The starting design is a nanobody modelled against the ribosome hibernation promoting factor from Bacteroidota, with CDR3 running alongside a target strand and CDR2 lying across the neighbouring sheet. Every structure and binding effect described here is computed rather than measured.

Target: MNVKLNVRSVNFDADRKLINFIQERLNKLTHFFDRIIEADVYLKVDNNHEIENKTVEIRLMIPGNDLFAKKTAKNFEAATDEVTEALRRQAKKRKEKVWGVQ

Starting nanobody: QVQLQESGGGLVQPGGSLRLSCAASGFTFSDYAMSWVRQAPGEGREWVSDIFPNGRTTFYADSVKGRFTIARDNVKNTLYLLMDSLKSDDTAVYYCARMKVTGGVVQGLNPDHWGQGTQVTVSS

Backbone model:
């Protein structure tokens, strides 16, 4: 089951391989969330001559709340991995709060 | 047929506020990312802001961040731009734009439909 994905790239055109990479990483997050409604992905390249100038921002929509993370790296694949790991850690923290209430 | 009709433009003093509206019809509004784009006299078109289909994710050009707010009402099929702290540099025709979507992906400044535009003039 693919996570419903909306992708926006403003100052470059993302190729199919990158979009598929992002889709695959988001689909793996379904192992850590009971339900993902959809994900909004923002992709940006800064033309400032920095090596780390590719930014990925993801808003992950789950029942009851949205989670988000933003990372900048030397390529979009690395930034995507950092963002999805940050979202995975937020899932763990959310489950610990639920346990604490019950 | 896709229609986008902007309104709410006008003459305002520096530091003032305006609210632009864009009425959408002829398509499933909630399926599309929407943008505001502006064009100052003698210049090319400048991207101002995006909002994703669900209305929850928004992006702004650096020149307007903190002063402008984009919003949408998917029940009324209307896009909004709230402009605060207006400056003379904000003088432009403001266009509502439907972004071209291919497989859930929106790229570049490549809208597939535009409105007619609404004039905003900030006079000192």
């Amino acid at each position: 089951m693919n996570v419903k994905l909306n992708v926006r790239s403003v100052n470059f055109d993302a190729d199919r391989k990158l979009i598929n990479f992002i889709q695959e990483r988001l689909n793996k997050l379904t192992h850590f969330f009971d339900r993902i409604i959809e994900a909004d992905v923002y992709l940006k390249v800064d033309n400032n001559h920095e090596i780390e100038n590719k930014t990925v921002e993801i808003r992950l929509m789950i029942p009851g709340n949205d989670l988000f993370a933003k990372k900048t790296a030397k390529n979009f694949e690395a930034a995507t991995d950092e963002v999805t790991e940050a979202l995975r850690r937020q899932a763990k923290k959310r489950k610990e709060k639920v346990w604490g209430v019950q | 047929q896709v229609q986008l009709q902007e309104s709410g433009g006008g003459l305002v003093q520096p530091g003032g506020s305006l609210r632009l509206s864009c009425a959408a019809s002829g398509f499933t509004f909630s399926d599309y990312a929407m943008s505001w784009v502006r064009q100052a006299p003698g210049e090319g078109r400048e991207w101002v802001s995006d909002i994703f289909p669900n209305g929850r994710t928004t992006f702004y050009a650096d020149s307007v961040k903190g002063r402008f707010t984009i919003a949408r009402d998917n029940v009324k099929n209307t896009l909004y731009l709230l402009m605060d702290s207006l400056k003379s540099d904000d003088t432009a025709v403001y266009y509502c734009a439907r972004m071209k979507v291919t497989g859930g992906v929106v790229q570049g400044l490549n809208p597939d439909h535009w409105g007619q535009g609404t004039q905003v003039t900030v006079s000192s």

Numbering is sequential along each chain. In CDR3, V106 and G108 form backbone hydrogen bonds with the target's V7 to S9 stretch. In CDR2, D50 forms a salt bridge with target R8, beside the binder's F52. Each variant carries swaps in the nanobody and is compared with the parent, the best design so far.

The first variant combines D50->W, R56->Y, M99->Q and V106->I. D50, M99 and V106 all meet target R8, while R56 pairs with target D66. The predicted effect is negative. No reliable pose emerges, and removing the charged partners of target R8 and D66 is a plausible cause.

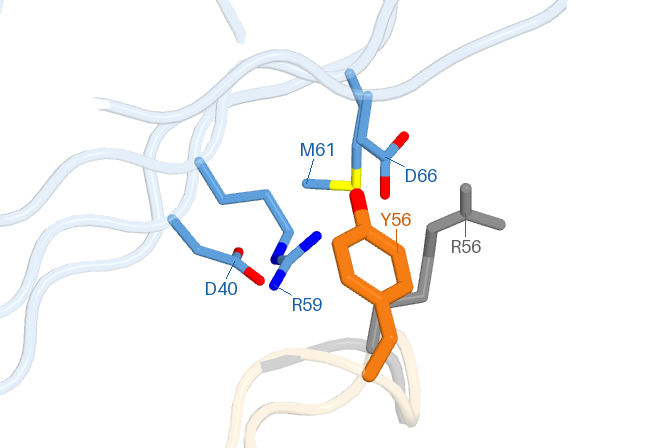
R56->Y laid onto the parent's pose, with the old side chain gray, the new one orange and target D40, R59, M61 and D66 blue. The close-ups each come from a single predicted structure, whose polar contacts are dashed; the text follows the consensus of the predictions, so the two can differ.

F59->L and Q107->D alter residues resting on target Y42 and on target D13 and A14, respectively. This variant is predicted to bind worse. Its placement is uncertain, but leucine offers less flat surface and aspartate may be too short to reach the target's A14 backbone.

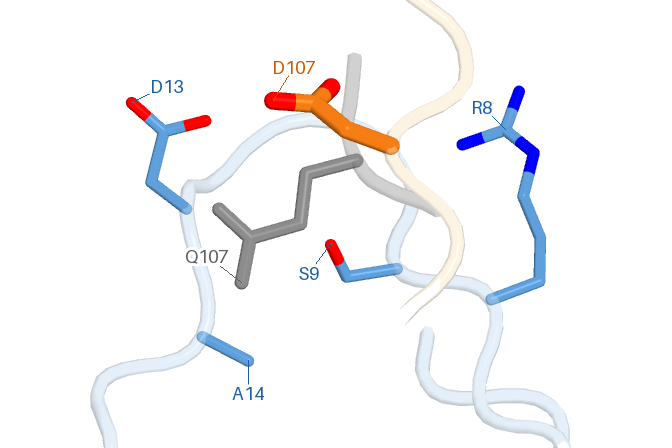
Q107->D beside target S9, D13 and A14.

Next come T57->Q, F59->W, G104->V and V106->A. T57 hydrogen-bonds to target D40 and R59, F59 covers target Y42, and G104 and V106 line the target strand. The predicted loss is large. With no dependable pose, crowding by the enlarged side chains is only a possibility.

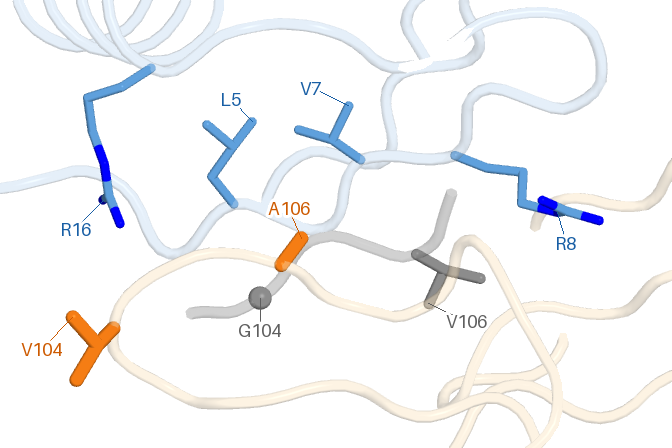
V106->A and G104->V laid onto the parent's pose near target L5, V7 and R8.

F52->W enlarges a ring lying against target N6, R8, D40 and V41, while Q107->R replaces the neighbour of target D13 and A14. The pair is predicted to bind much more weakly. No trustworthy contacts show which swap is responsible.

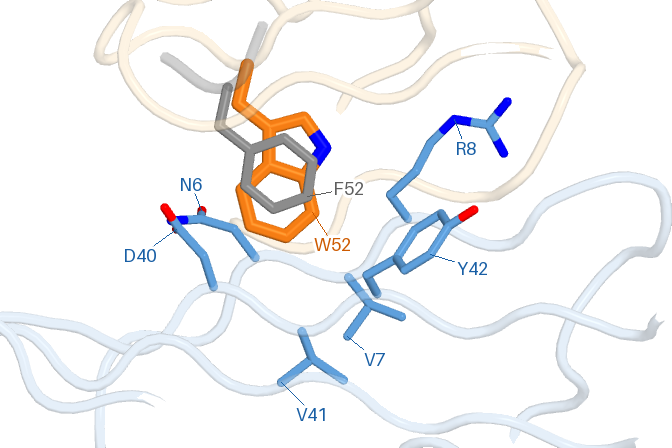
F52->W among target N6, R8, D40 and V41.

Another variant joins F52->Y, R56->G, F59->W and L109->Y. The phenylalanines lie on the target sheet, R56 reaches target M61 and D66, and L109 grazes target R8 and V10. The predicted effect is strongly negative. The pose is unresolved, though glycine necessarily gives up the arginine's side-chain contacts.

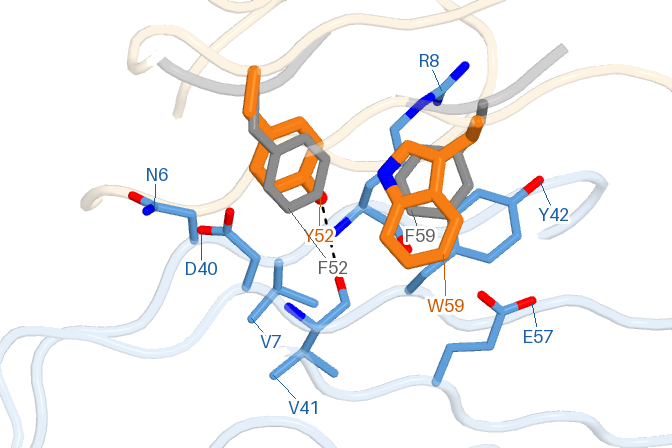
F52->Y and F59->W with target R8, D40 and Y42.

D50->T and F52->D both change partners of target R8. Predicted binding is far worse. No credible complex results, perhaps because the original salt bridge and the aromatic packing disappear together.

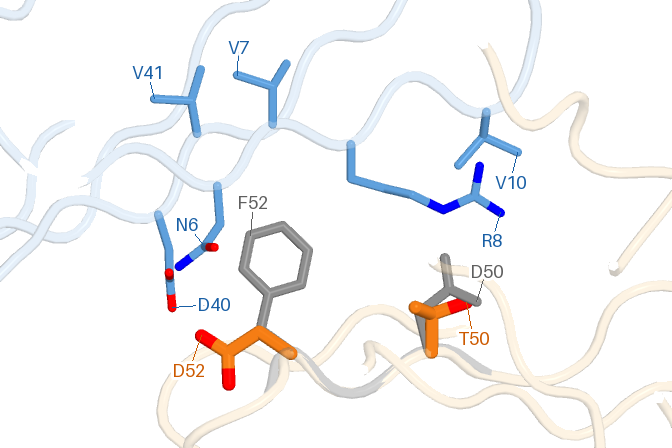
F52->D and D50->T laid onto the parent's pose near target N6, R8 and D40.

G108->I and L109->D replace a glycine bonded to target R8 and S9 and a leucine brushing target V10. A large predicted loss follows. The geometry is uncertain, but a branched side chain may not fit where glycine approaches so closely.

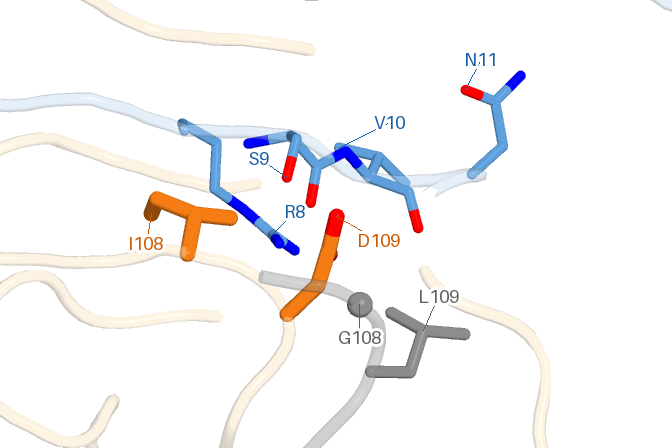
G108->I and L109->D laid onto the parent's pose along target R8, S9 and V10.

F52->H changes the ring on the target sheet, and M99->V shortens a marginal neighbour of target R8. The variant is predicted to bind far more weakly. It has no settled pose, although the smaller, more polar histidine might pack less well.

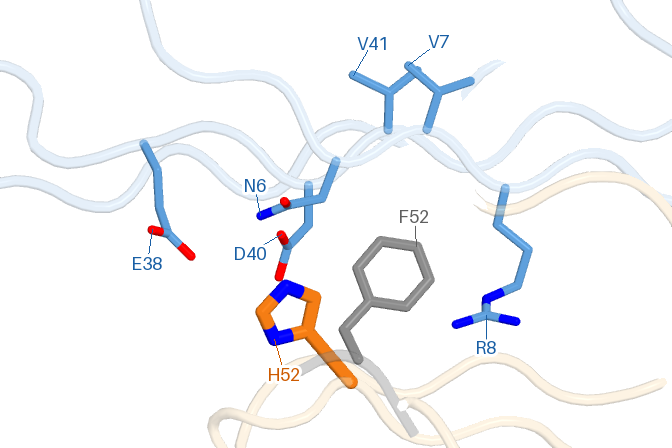
F52->H near target N6, R8, E38 and D40.

R56->D reverses the charge facing target D66, and V106->Q replaces the valine against target R8. The predicted effect is sharply negative. Repulsion and the loss of a strand-favouring residue could both contribute, but no reliable structure confirms either.

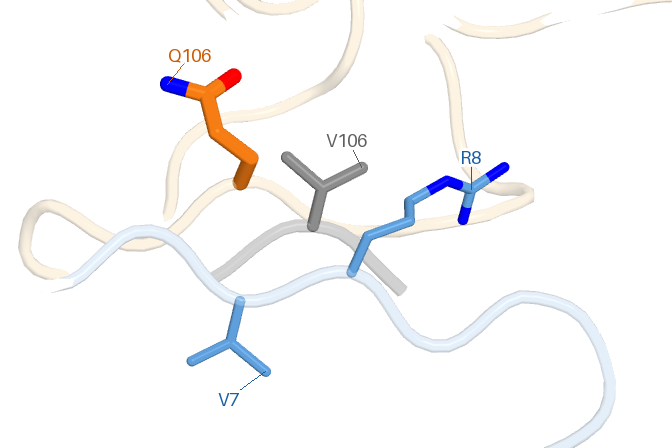
V106->Q laid onto the parent's pose beside target V7 and R8.

F52->W returns, now with K100->I. F52 spans target N6, R8, D40 and V41, whereas K100 has no lasting contact. This variant is predicted to bind much more tightly and becomes the parent. W52 rests on target N6 and R8, and I100 stays off the interface. Framework W47 now meets target R8 and Y42, and T57 trades its hydrogen bond to target R59 for one to target N6. N54 and R56 lose their bonds to target D40 and D66, respectively. The broader ring may reseat the nanobody, but tryptophan also appeared in a large predicted loss alongside Q107->R, so the accompanying swap matters and neither change earns sole credit.

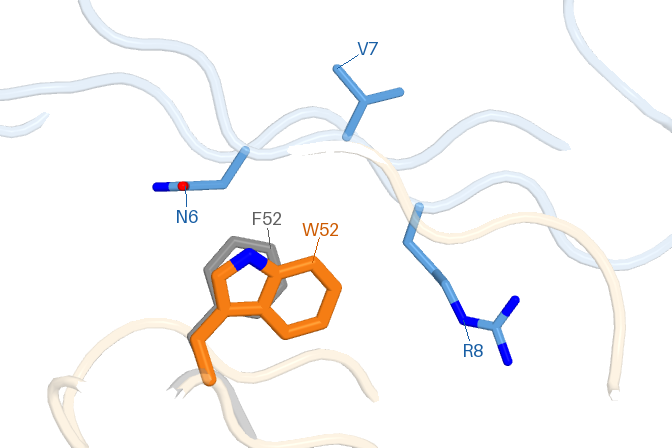
F52->W with target N6, V7 and R8, the old binder laid onto the new pose.

On this parent come G55->R, T102->Q, Q107->E and P111->A. Only Q107 has steady contacts, with target D13 and A14. The predicted effect is positive, and all four swaps carry forward. E107 keeps the hydrogen bond to the target's A14 backbone but puts a like charge near target D13. V105 gains packing against target I19, while D50 loses packing against target R8. The other new residues make no steady contact, so the interface does not clearly explain the gain.

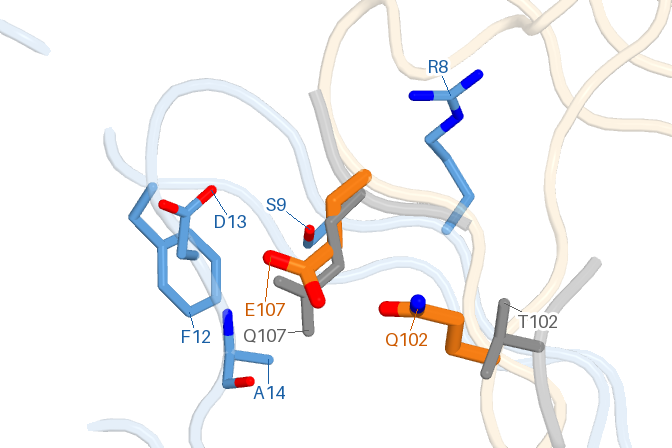
Q107->E and T102->Q with target F12, D13 and A14.

T57->S trims a residue bonded to target N6 and D40, and V106->E replaces the valine against target R8. Together they are predicted to bind far worse. No convincing pose remains. Both swaps remove branched side chains, which may support packing and backbone shape.

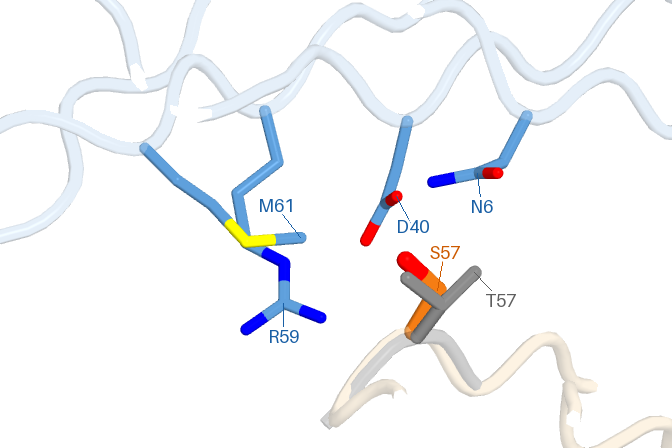
T57->S laid onto the parent's pose near target N6 and D40.

A33->V changes a CDR1 residue without steady contacts, and E107->Q restores the amide beside target D13. The result is a predicted gain, making this the parent. Q107 hydrogen-bonds to target S9 and the A14 backbone and lies against target D13 and A14, while V33 stays out of contact. Relief of charge repulsion is a likely contributor, although an indirect effect of V33 cannot be excluded.

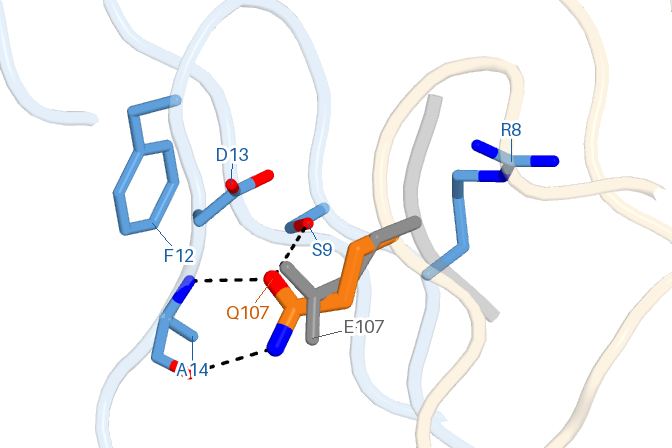
E107->Q beside target S9, D13 and A14.

N54->Y, T57->Y, G104->F and Q107->Y all introduce rings. N54 bonds to target E38, T57 to target N6 and D40, G104 to the target's V7 backbone, and Q107 to target S9 and A14. Predicted binding is much weaker. The variant cannot be placed reliably, possibly because these close contacts leave little room.

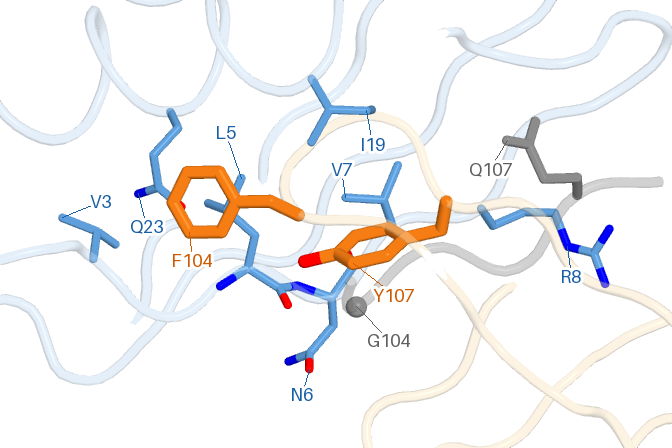
Q107->Y and G104->F laid onto the parent's pose near target L5, V7 and I19.

T57->H and Q107->H put histidine in place of the partners of target N6 and D40 and of target S9, D13 and A14. The predicted effect is strongly negative. H107 preserves glutamine's contacts, and H57 even adds target E38 and M61. However, W52 and N54 lose their hydrogen bonds to target N6 and E38, and R56 leaves target M61. H57 may therefore be displacing its neighbours.

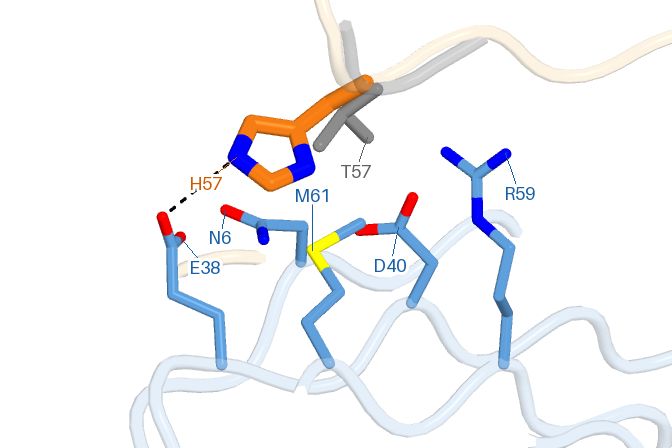
T57->H among target N6, E38, D40 and M61.

T57->R and F59->H alter residues against target D40, while G104->P and V105->I alter residues along target V7. This brings a large predicted loss. The pose is undetermined, but proline lacks a backbone NH and could disrupt strand pairing.

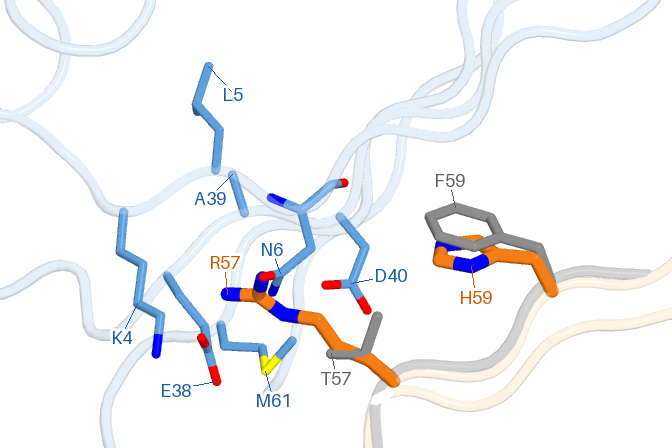
F59->H and T57->R laid onto the parent's pose near target N6, E38 and D40.

G104->I, V105->K, V106->I and G108->T rework the segment paired with target V7 to S9, where V105 also touches target I19. The variant is predicted to bind much worse. I104 and I106 keep their backbone pairing, but K105 leaves target I19 and bonds to the target's A14 backbone, which Q107 releases. T108 bonds to the target's S9 backbone without reproducing glycine's pairing. A charge at a hydrophobic site and bulk at binder position 108 are plausible causes.

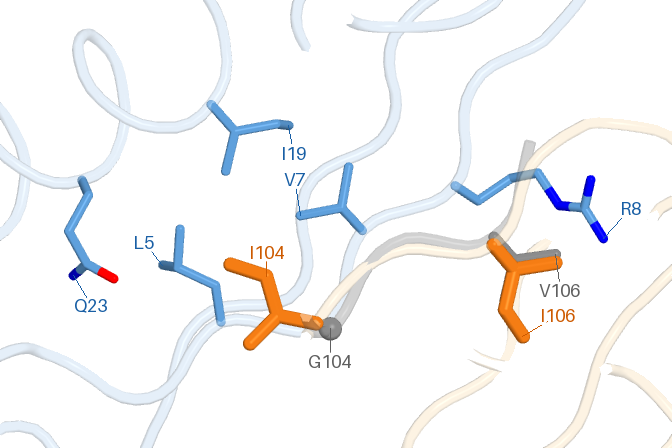
G104->I and V106->I with target L5, V7, R8 and I19.

The best design overall is the variant made with A33->V and E107->Q. It differs from the start by A33->V, F52->W, G55->R, K100->I, T102->Q and P111->A, and is predicted to bind far more tightly, through a confidently modelled interface.

Final nanobody: QVQLQESGGGLVQPGGSLRLSCAASGFTFSDYVMSWVRQAPGEGREWVSDIWPNRRTTFYADSVKGRFTIARDNVKNTLYLLMDSLKSDDTAVYYCARMIVQGGVVQGLNADHWGQGTQVTVSS

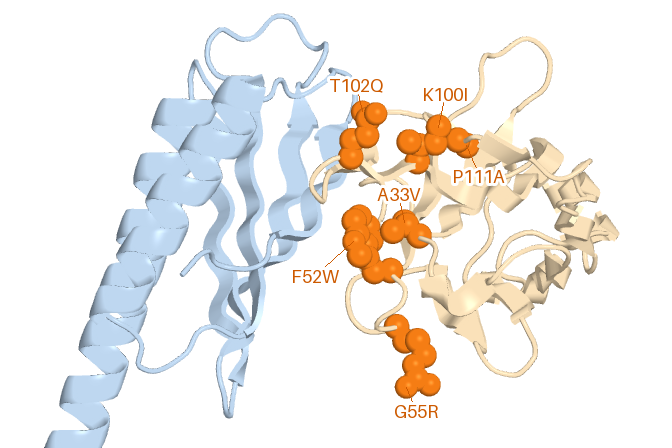
The final complex, with the target pale blue, the binder pale orange and side chains that differ from the start as orange spheres.

The predictions favour a binder that pairs its backbone with target V7 to S9, using glycine at 104 and 108 and valine at 106. Hydrophobic V105 covers target V7 and I19, and the neutral amide of Q107 suits the loop at target D13 and A14. On the sheet, they favour acidic D50 opposite target R8, with aromatic W47, W52 and F59 spread over target N6, R8 and Y42. Compact, polar N54 and T57 serve target E38, N6 and D40, and framework D62 and K65 form salt bridges with target K44 and E57.

Because the swaps came in groups, the cautions are inferences. The predictions argue against bulk at binder positions 57 and 108, polar or charged replacements for V105 and V106, and removal of D50. An acid beside target D13 appears tolerated but less suitable than an amide, and added contacts seem to be of little value when they cost neighbouring residues their own.